# Edits to a minibinder against a Marinomonas HepT family toxin

The target was the HepT family RNase toxin of a type VII toxin-antitoxin system from Marinomonas.

Target sequence: MNDIIDHKIAIIHHSLARIREVYHLAKDRLDTDLTSQDSIIFNLQRACQASVDIANHFNKTLYSKCSKDCRDSYEALHTSGLISTQLALSLQELIDFRSPAIRNEQTLNFEDVKRLVENRLSDFEDFINSIKVLEV

Starting binder sequence: MIKEILEEFKEYSEEQRKQMYSRFMEASSKAGSPEEREKIFERFVEEEKKLVEFSRAIIKRLLKLMQ

Predicted starting complex, target first:
């Protein structure tokens, strides 16, 4: 029953671990190390997508609902009382980072990515903890 | 049957959340200082934490019954 959720949680944990490793090793060179930048962005996108997949799984399993909009996925969990308002808003802001256009259309400032790495990785861990409480 | 109870609880949780938010907005609009607003916000955060903890416990219980 929970194999899909556990798999997605493992993806998030692996992605966050990789981000922290690359950020730590390249910190002084990060602004000019494009390979490290790409690795961080890729793993952030993986974590964001896996988080959305978990939310969608619960909405389908608990309420038999499919959502076209990923923001609706987190909002449904928020409405049900399963995640706090602050966590829901934070995760909804990260949805835009998932966009595949970021890498090639250069709308993403890497300084914003650095702030995410420094300040927002715990949001993924908070979400995992929220979901793991529901595991039987 | 359990899925019906889950949906009813979702509606209950949504209503509790709306009432809590309404009380927070009313109190915040009456606040006369930044210190009062901060205390009102801290109270809202604590009340929401309790609601979320309660909701998680109920839904976990219902999920166990579905097994």
């Amino acid at each position: 029953m929970n194999d899909i959720i556990d798999h997605k949680i493992a993806i998030i944990h692996h992605s966050l671990a990789r981000i922290r490793e690359v950020y730590h090793l390249a910190k002084d060179r990060l602004d000019t190390d494009l390979t490290s930048q790409d690795s961080i962005i890729f793993n952030l996108q993986r974590a964001c997508q896996a988080s959305v997949d978990i939310a969608n799984h619960f909405n389908k399993t608990l309420y038999s609902k499919c959502s076209k909009d990923c923001r609706d996925s987190y909002e449904a969990l928020h409405t049900s009382g399963l995640i706090s308002t602050q966590l829901a808003l934070s995760l909804q802001e990260l949805i835009d980072f998932r966009s595949p256009a970021i890498r090639n259309e250069q709308t993403l400032n890497f300084e914003d990515v650095k702030r995410l790495v420094e300040n927002r990785l715990s949001d993924f861990e908070d979400f995992i903890n929220s979901i793991k409480v529901l595991e039987v | 049957m359990i899925k019906e109870i889950l949906e009813e609880f979702k509606e209950y949780s949504e209503e509790q959340r709306k009432q809590m938010y309404s009380r927070f907005m009313e109190a915040s609009s009456k606040a006369g200082s930044p210190e009062e607003r901060e205390k009102i916000f801290e109270r809202f955060v604590e009340e929401e934490k309790k609601l979320v903890e309660f909701s998680r416990a109920i839904i976990k219980r219902l999920l166990k019954l579905m097994q």

All structures and effects described here were predicted by computer, and none was measured in the laboratory.

## Candidate 1

With the edit of arginine 17 to phenylalanine in place, predicted binding fell. In the reference (the best design so far, here the starting one), Arg17 on the binder's first helix hydrogen-bonded to target His78 and Thr85 and to the backbone of His78 and Ile83. A phenyl ring cannot supply such bonds, which may explain why the candidate could not be placed reliably on the target.

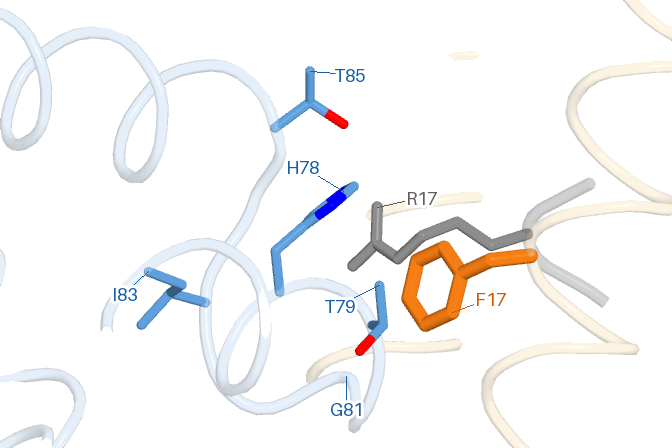
Arginine 17 to phenylalanine near target His78, Ile83 and Thr85, with the old side chain in gray, the new one in orange and target residues in blue. The close-ups each come from a single predicted structure, whose polar contacts are dashed; the text follows the consensus of the predictions, so the two can differ.

## Candidate 2

Carrying leucine 63 to glutamate, the binder was predicted to attach less firmly. Leu63, on its second helix, had rested against target Leu62. The new complex was uncertain, but a charged group probably suited this hydrophobic neighbor poorly.

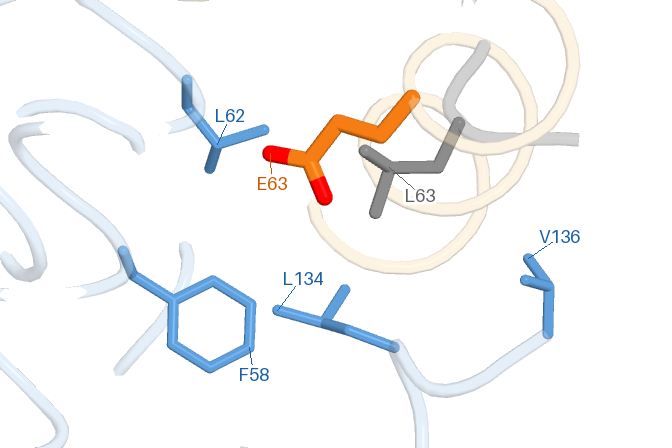
Leucine 63 to glutamate, overlaid on the earlier pose, with target Phe58, Leu62, Leu134 and Val136.

## Candidate 3

The modelled grip of the variant with glutamate 14 to arginine and lysine 60 to glutamate loosened. Binder Glu14 had lain against target Thr79, while binder Lys60 had hydrogen-bonded to the backbone of target Val133, a bond that glutamate cannot normally donate. Without a dependable binding arrangement, the two charge reversals could not be judged separately.

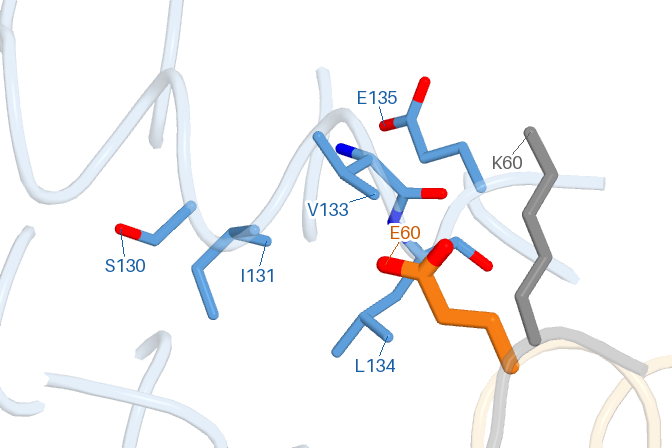
Lysine 60 to glutamate, overlaid on the earlier pose, with target Val133, Leu134 and Glu135.

## Candidate 4

It seemed that lysine 10 to tyrosine and arginine 17 to threonine, when placed in the reference, were unfavorable to predicted binding. Binder Lys10 had touched target Tyr63, near the similarly charged target Lys65. Tyrosine removed that charge, but threonine was probably too short to maintain the bonds of binder Arg17. No convincing complex emerged, and either edit could have been responsible.

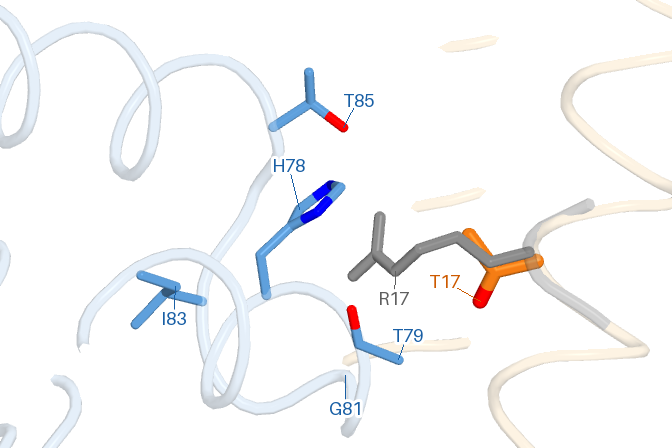
Arginine 17 to threonine, overlaid on the earlier pose, with target His78, Ile83 and Thr85.

## Candidate 5

With arginine 56 to asparagine and glutamine 67 to tyrosine in place, computed binding fell. Binder Arg56 had stretched across target Leu82, Ser130 and Val133, hydrogen-bonding to Ser130 and the Leu82 backbone, and the binder's terminal Gln67 had met target Val136. Asparagine may have lacked reach, or tyrosine may have been too bulky, but the candidate's position was too uncertain to tell.

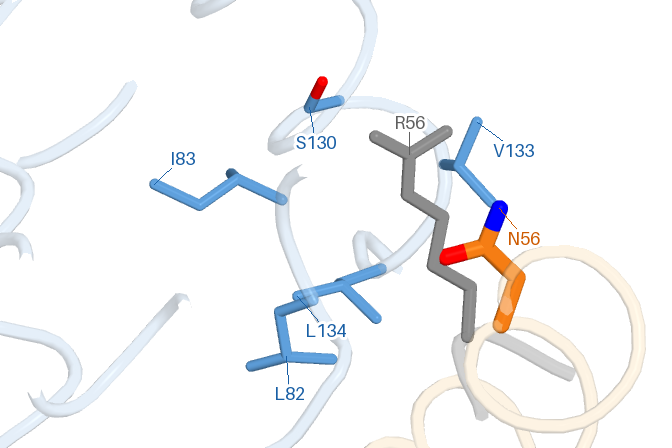
Arginine 56 to asparagine, overlaid on the earlier pose, with target Leu82, Ser130 and Val133.

## Candidate 6

Carrying lysine 60 to methionine and glutamine 67 to phenylalanine, the binder was expected to attach less firmly. Methionine could not replace the hydrogen bond from binder Lys60 to the backbone of target Val133, and phenylalanine added bulk where binder Gln67 had met target Val136. The docking was unreliable, and neither edit was isolated.

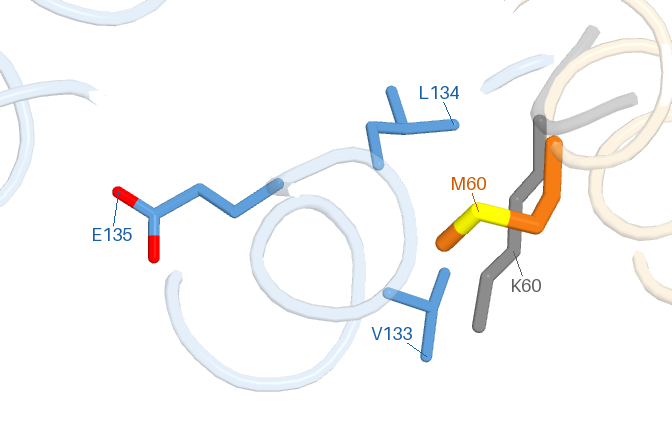
Lysine 60 to methionine, with target Val133, Leu134 and Glu135.

## Candidate 7

The predicted grip of the variant with leucine 6 to isoleucine and glutamate 48 to methionine loosened. Binder Leu6 had leaned on target Leu62, and binder Glu48 had hydrogen-bonded to the side chain and backbone of target Thr85. Loss of the carboxylate was a plausible cause, although isoleucine's different branching could also have mattered. The new contacts could not be established.

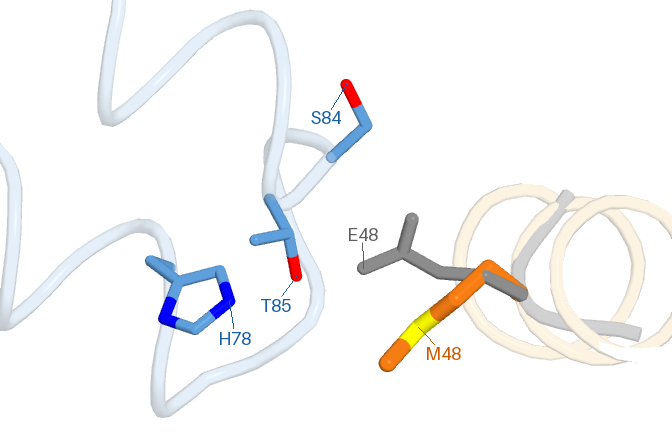
Glutamate 48 to methionine, overlaid on the earlier pose, with target Ser84 and Thr85.

## Candidate 8

Leucine 63 to aspartate and lysine 64 to arginine, when placed in the reference, appeared unfavorable to modelled binding. Binder Leu63 and Lys64 had touched target Leu62 and Val136, respectively. The complex was poorly defined, as with candidate 2, making the acid at binder position 63 the likelier cause. The starting design remained the reference.

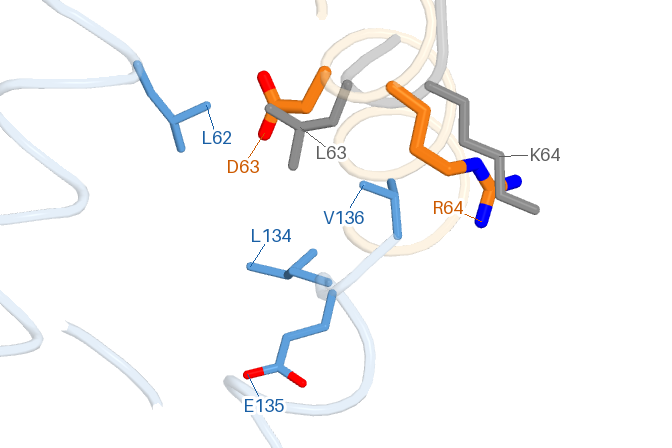
Leucine 63 to aspartate and lysine 64 to arginine, overlaid on the earlier pose, with target Leu62, Leu134 and Val136.

## Candidate 9

With arginine 56 to glutamine in place, predicted binding rose. Binder Gln56 kept the hydrogen bond to the backbone of target Leu82 and nestled among target Leu82, Val133 and Leu134, giving up arginine's contact with target Ser130. Binder Val52 also gained contact with target Ile83. A neutral amide, longer than asparagine, may have suited this largely hydrophobic patch while still reaching the backbone. The candidate became the reference.

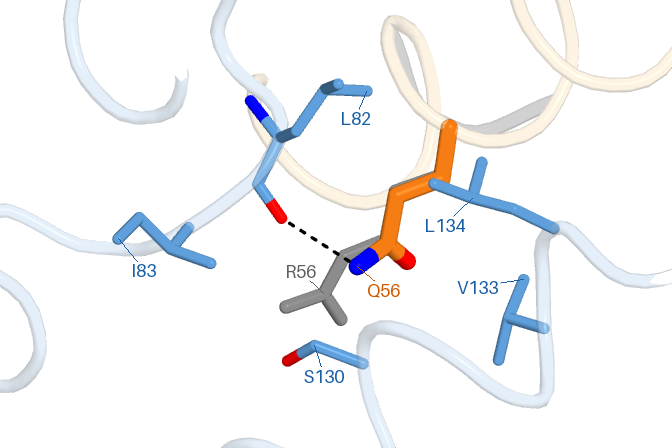
Arginine 56 to glutamine, with target Leu82, Ser130, Val133 and Leu134.

## Candidate 10

Carrying phenylalanine 9 to glutamine and glutamate 48 to aspartate, the binder was predicted to attach far more firmly. Binder Phe9 had only grazed target Ser80, whereas Gln9 hydrogen-bonded to that residue's backbone and to target Tyr63. The shorter binder Asp48 preserved the bonds to target Thr85 but no longer lay against target Ser84.

Binder Leu6, Phe44 and Val45 gained contacts with target Tyr63, Thr85 and Gln86, respectively. Binder Ser13 lost its bond to the target Ser80 backbone, and binder Lys60 drew away from target Leu134. The new polar bonds offered an explanation for the gain, although neither edit was tested alone. Both were carried into the new reference.

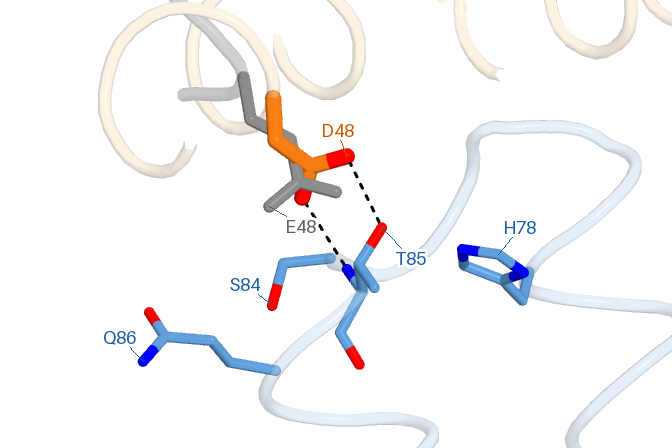
Glutamate 48 to aspartate, with target Ser84, Thr85 and Gln86.

## Candidate 11

The computed grip of the valine 45 to isoleucine variant neither tightened nor loosened appreciably. Both binder side chains touched target Gln86, and the extra carbon found no new partner. The reference kept valine.

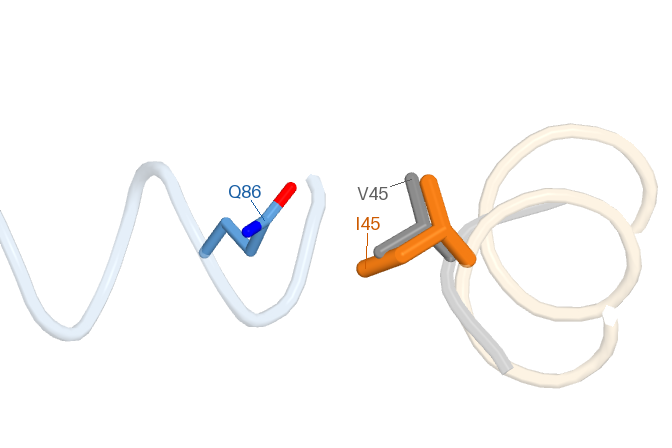
Valine 45 to isoleucine, with target Gln86.

## Candidate 12

It seemed that lysine 64 to arginine, when placed in the reference, was inconsequential for predicted binding. Either long, basic side chain rested against target Val136, and the edit was not retained. Although obtained in a later design, this result supported the suspicion that binder Asp63 had caused the decline in candidate 8.

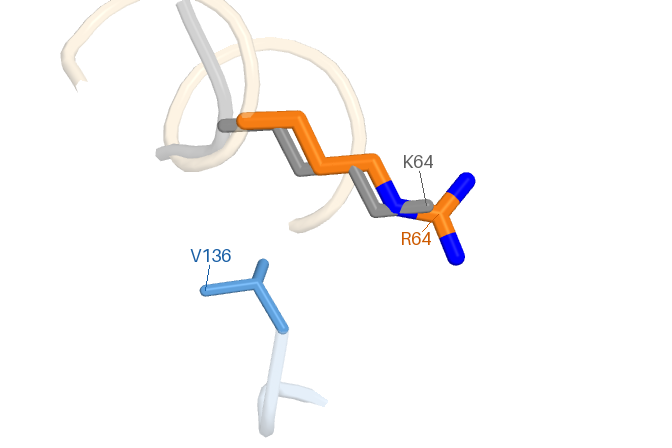
Lysine 64 to arginine, with target Val136.

## Candidate 13

With leucine 6 to tryptophan in place, modelled binding fell sharply. Binder Trp6 kept leucine's contacts with target Leu62 and Tyr63 and extended to target Ser80. However, binder Gln9 lost its hydrogen bond to target Tyr63, and binder Lys10 and Phe44 parted from target Thr79 and Thr85, respectively. The large ring apparently disturbed the surrounding fit more than its added contact could repay.

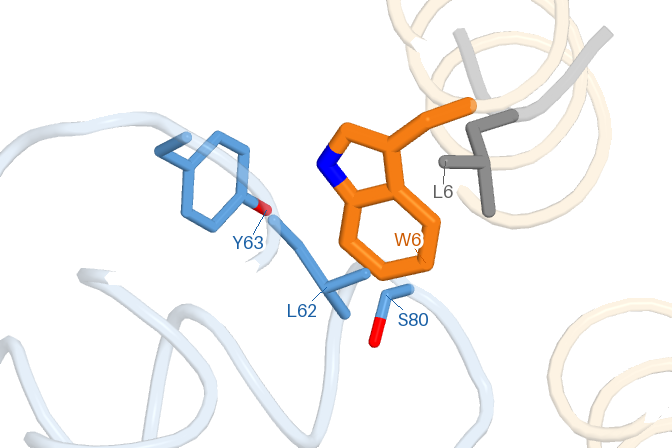
Leucine 6 to tryptophan, with target Leu62, Tyr63 and Ser80.

## Candidate 14

Carrying valine 52 to tyrosine and serine 55 to threonine, the binder was expected to attach far less firmly. Binder Val52 had sat against target Ile83 and Ser84, and binder Ser55 against target Gly81. Both edits added bulk where the second helix closely approached this target loop. Crowding by either was plausible, but no trustworthy arrangement was obtained to confirm it.

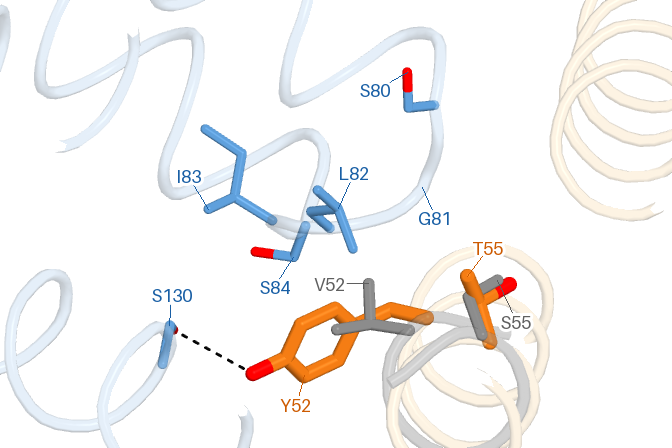
Valine 52 to tyrosine and serine 55 to threonine, with target Gly81, Ile83 and Ser84.

## Candidate 15

The predicted grip of the variant with glutamine 9 to asparagine and glutamine 56 to arginine loosened greatly. Binder Asn9, one carbon shorter, lost the hydrogen bonds to target Tyr63 and the Ser80 backbone. Binder Arg56 still bonded to the target Leu82 backbone and to Ser130, but lacked glutamine's close packing with Leu82. Binder Lys10 also came near the positive target Lys65. Since glutamine had already outperformed arginine at position 56, both edits may have contributed.

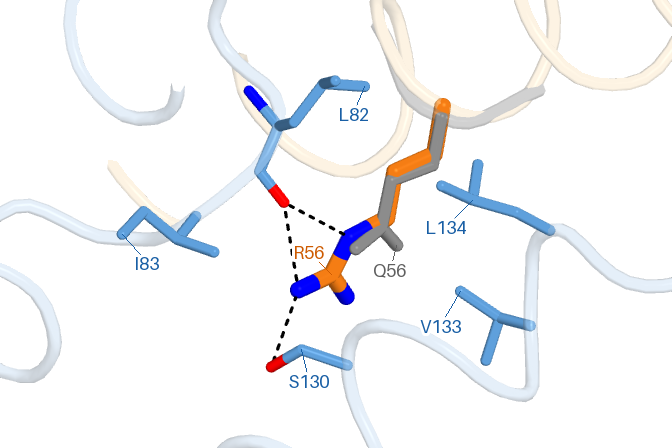
Glutamine 56 to arginine, with target Leu82, Ser130, Val133 and Leu134.

## Candidate 16

Arginine 17 to serine, when placed in the reference, appeared unfavorable to computed binding. Binder Ser17 hydrogen-bonded to target His78 but lost arginine's bonds to target Thr85 and the backbone of His78 and Ile83. Contacts shifted elsewhere too, with binder Gln56 and Ile59 leaving target Leu82 and Leu62, respectively. Serine evidently lacked the reach to engage this whole site.

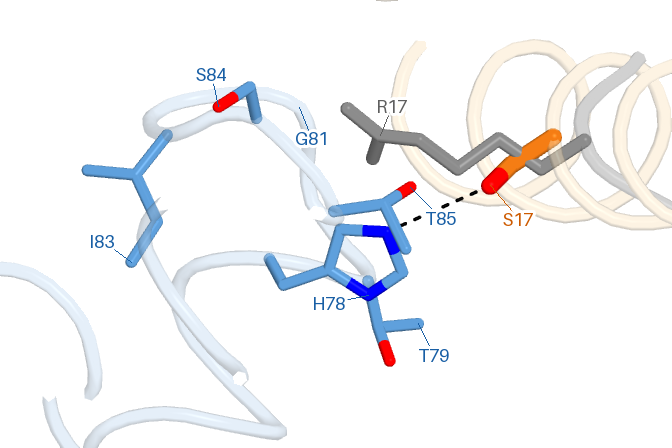
Arginine 17 to serine, with target His78, Ile83 and Thr85.

## Candidate 17

With leucine 51 to histidine in place, predicted binding stayed about level. Both binder side chains merely brushed target Gly81, which probably explained the tolerance for a polar replacement. Binder Ser13 gained contact with target Ser80 without evident benefit, and the reference was unchanged.

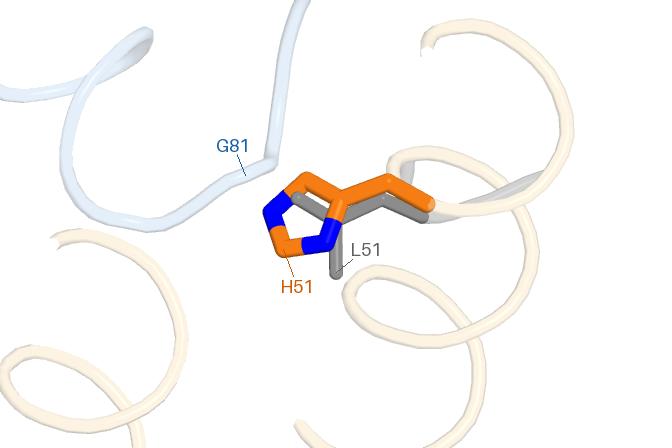
Leucine 51 to histidine, with target Gly81.

## Candidate 18

Carrying lysine 10 to arginine and isoleucine 59 to valine, the binder was predicted to attach more firmly. Binder Arg10 stayed against target Tyr63 and exchanged target Thr79 for Ser80, despite lying near the positive target Lys65. Binder Val59 retained isoleucine's hydrophobic contacts with target Leu62, Leu82 and Leu134. Binder Ser13 settled against target Ser80 and regained its bond to that backbone, while binder Val45 left target Gln86. A closer fit around Ser80 may have helped, but neither edit could be credited alone. Both entered the reference.

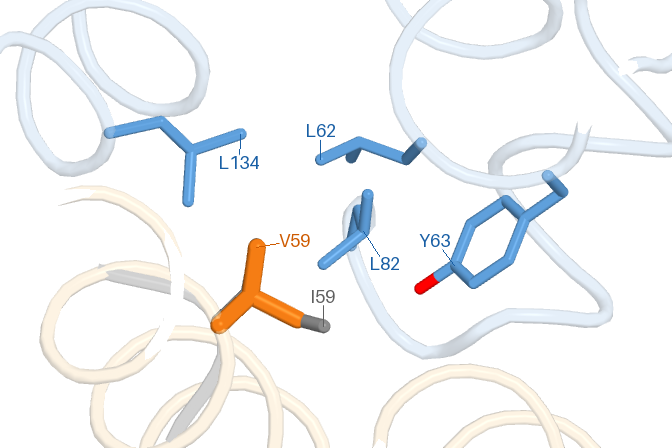
Isoleucine 59 to valine, with target Leu62, Leu82 and Leu134.

## Candidate 19

The modelled grip of the variant with lysine 3 to proline and arginine 17 to asparagine loosened. Binder Lys3 had hydrogen-bonded to the backbone of target Thr61, whereas Pro3 made no consistent contact. Binder Asn17 kept only the bond to the target His78 backbone, losing target Ile83 and Thr85. Either loss could have mattered, and the edits were discarded.

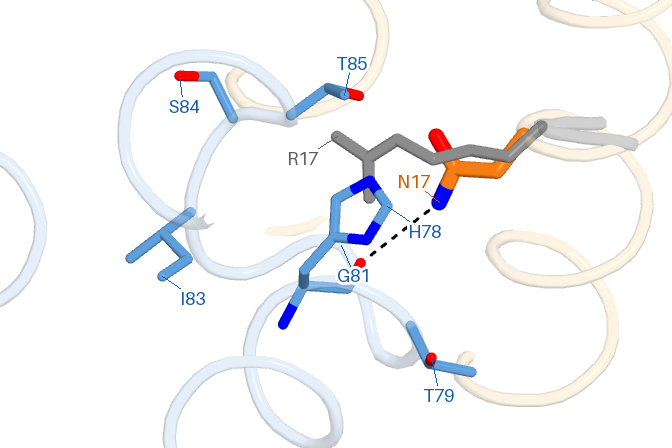
Arginine 17 to asparagine, with target His78, Ile83 and Thr85.

## The final design and the target's preferences

Candidate 18 was the best design overall, with a confidently modelled interface and far stronger predicted binding than the starting design. It carried phenylalanine 9 to glutamine, lysine 10 to arginine, glutamate 48 to aspartate, arginine 56 to glutamine and isoleucine 59 to valine.

Final binder sequence: MIKEILEEQREYSEEQRKQMYSRFMEASSKAGSPEEREKIFERFVEEDKKLVEFSQAIVKRLLKLMQ

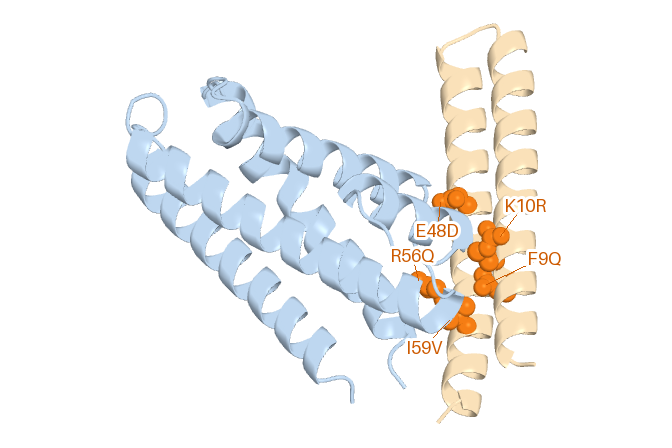
The final complex, with the target in pale blue, the binder in pale orange and side chains differing from the start as orange spheres.

The predictions favored polar side chains of the right length along the target stretch from His78 to Thr85. Binder Arg17 bridged target His78, Ile83 and Thr85, and every candidate replacing it fared worse. Binder Gln9 linked target Tyr63 and Ser80, flanked by binder Arg10 and Ser13, while binder Asp48 bonded to target Thr85. Support for Gln9, Arg10 and Asp48 came only from paired edits. At binder position 56, glutamine was preferred to arginine, combining backbone hydrogen bonds with a fit against target Leu82, Val133 and Leu134.

Around target Leu62, Leu82 and Leu134, the predictions favored moderately sized aliphatic side chains, namely binder Leu6, Val59 and Leu63. Binder positions 45, 51 and 64 tolerated the substitutions tried singly. The changes to avoid were tryptophan at binder position 6, an acid at 63, loss of arginine at 17 and, less certainly, added bulk at 52 and 55 or replacement of the hydrogen-bonding side chains at 9 and 48 with ones unable to reach or bond to their partners.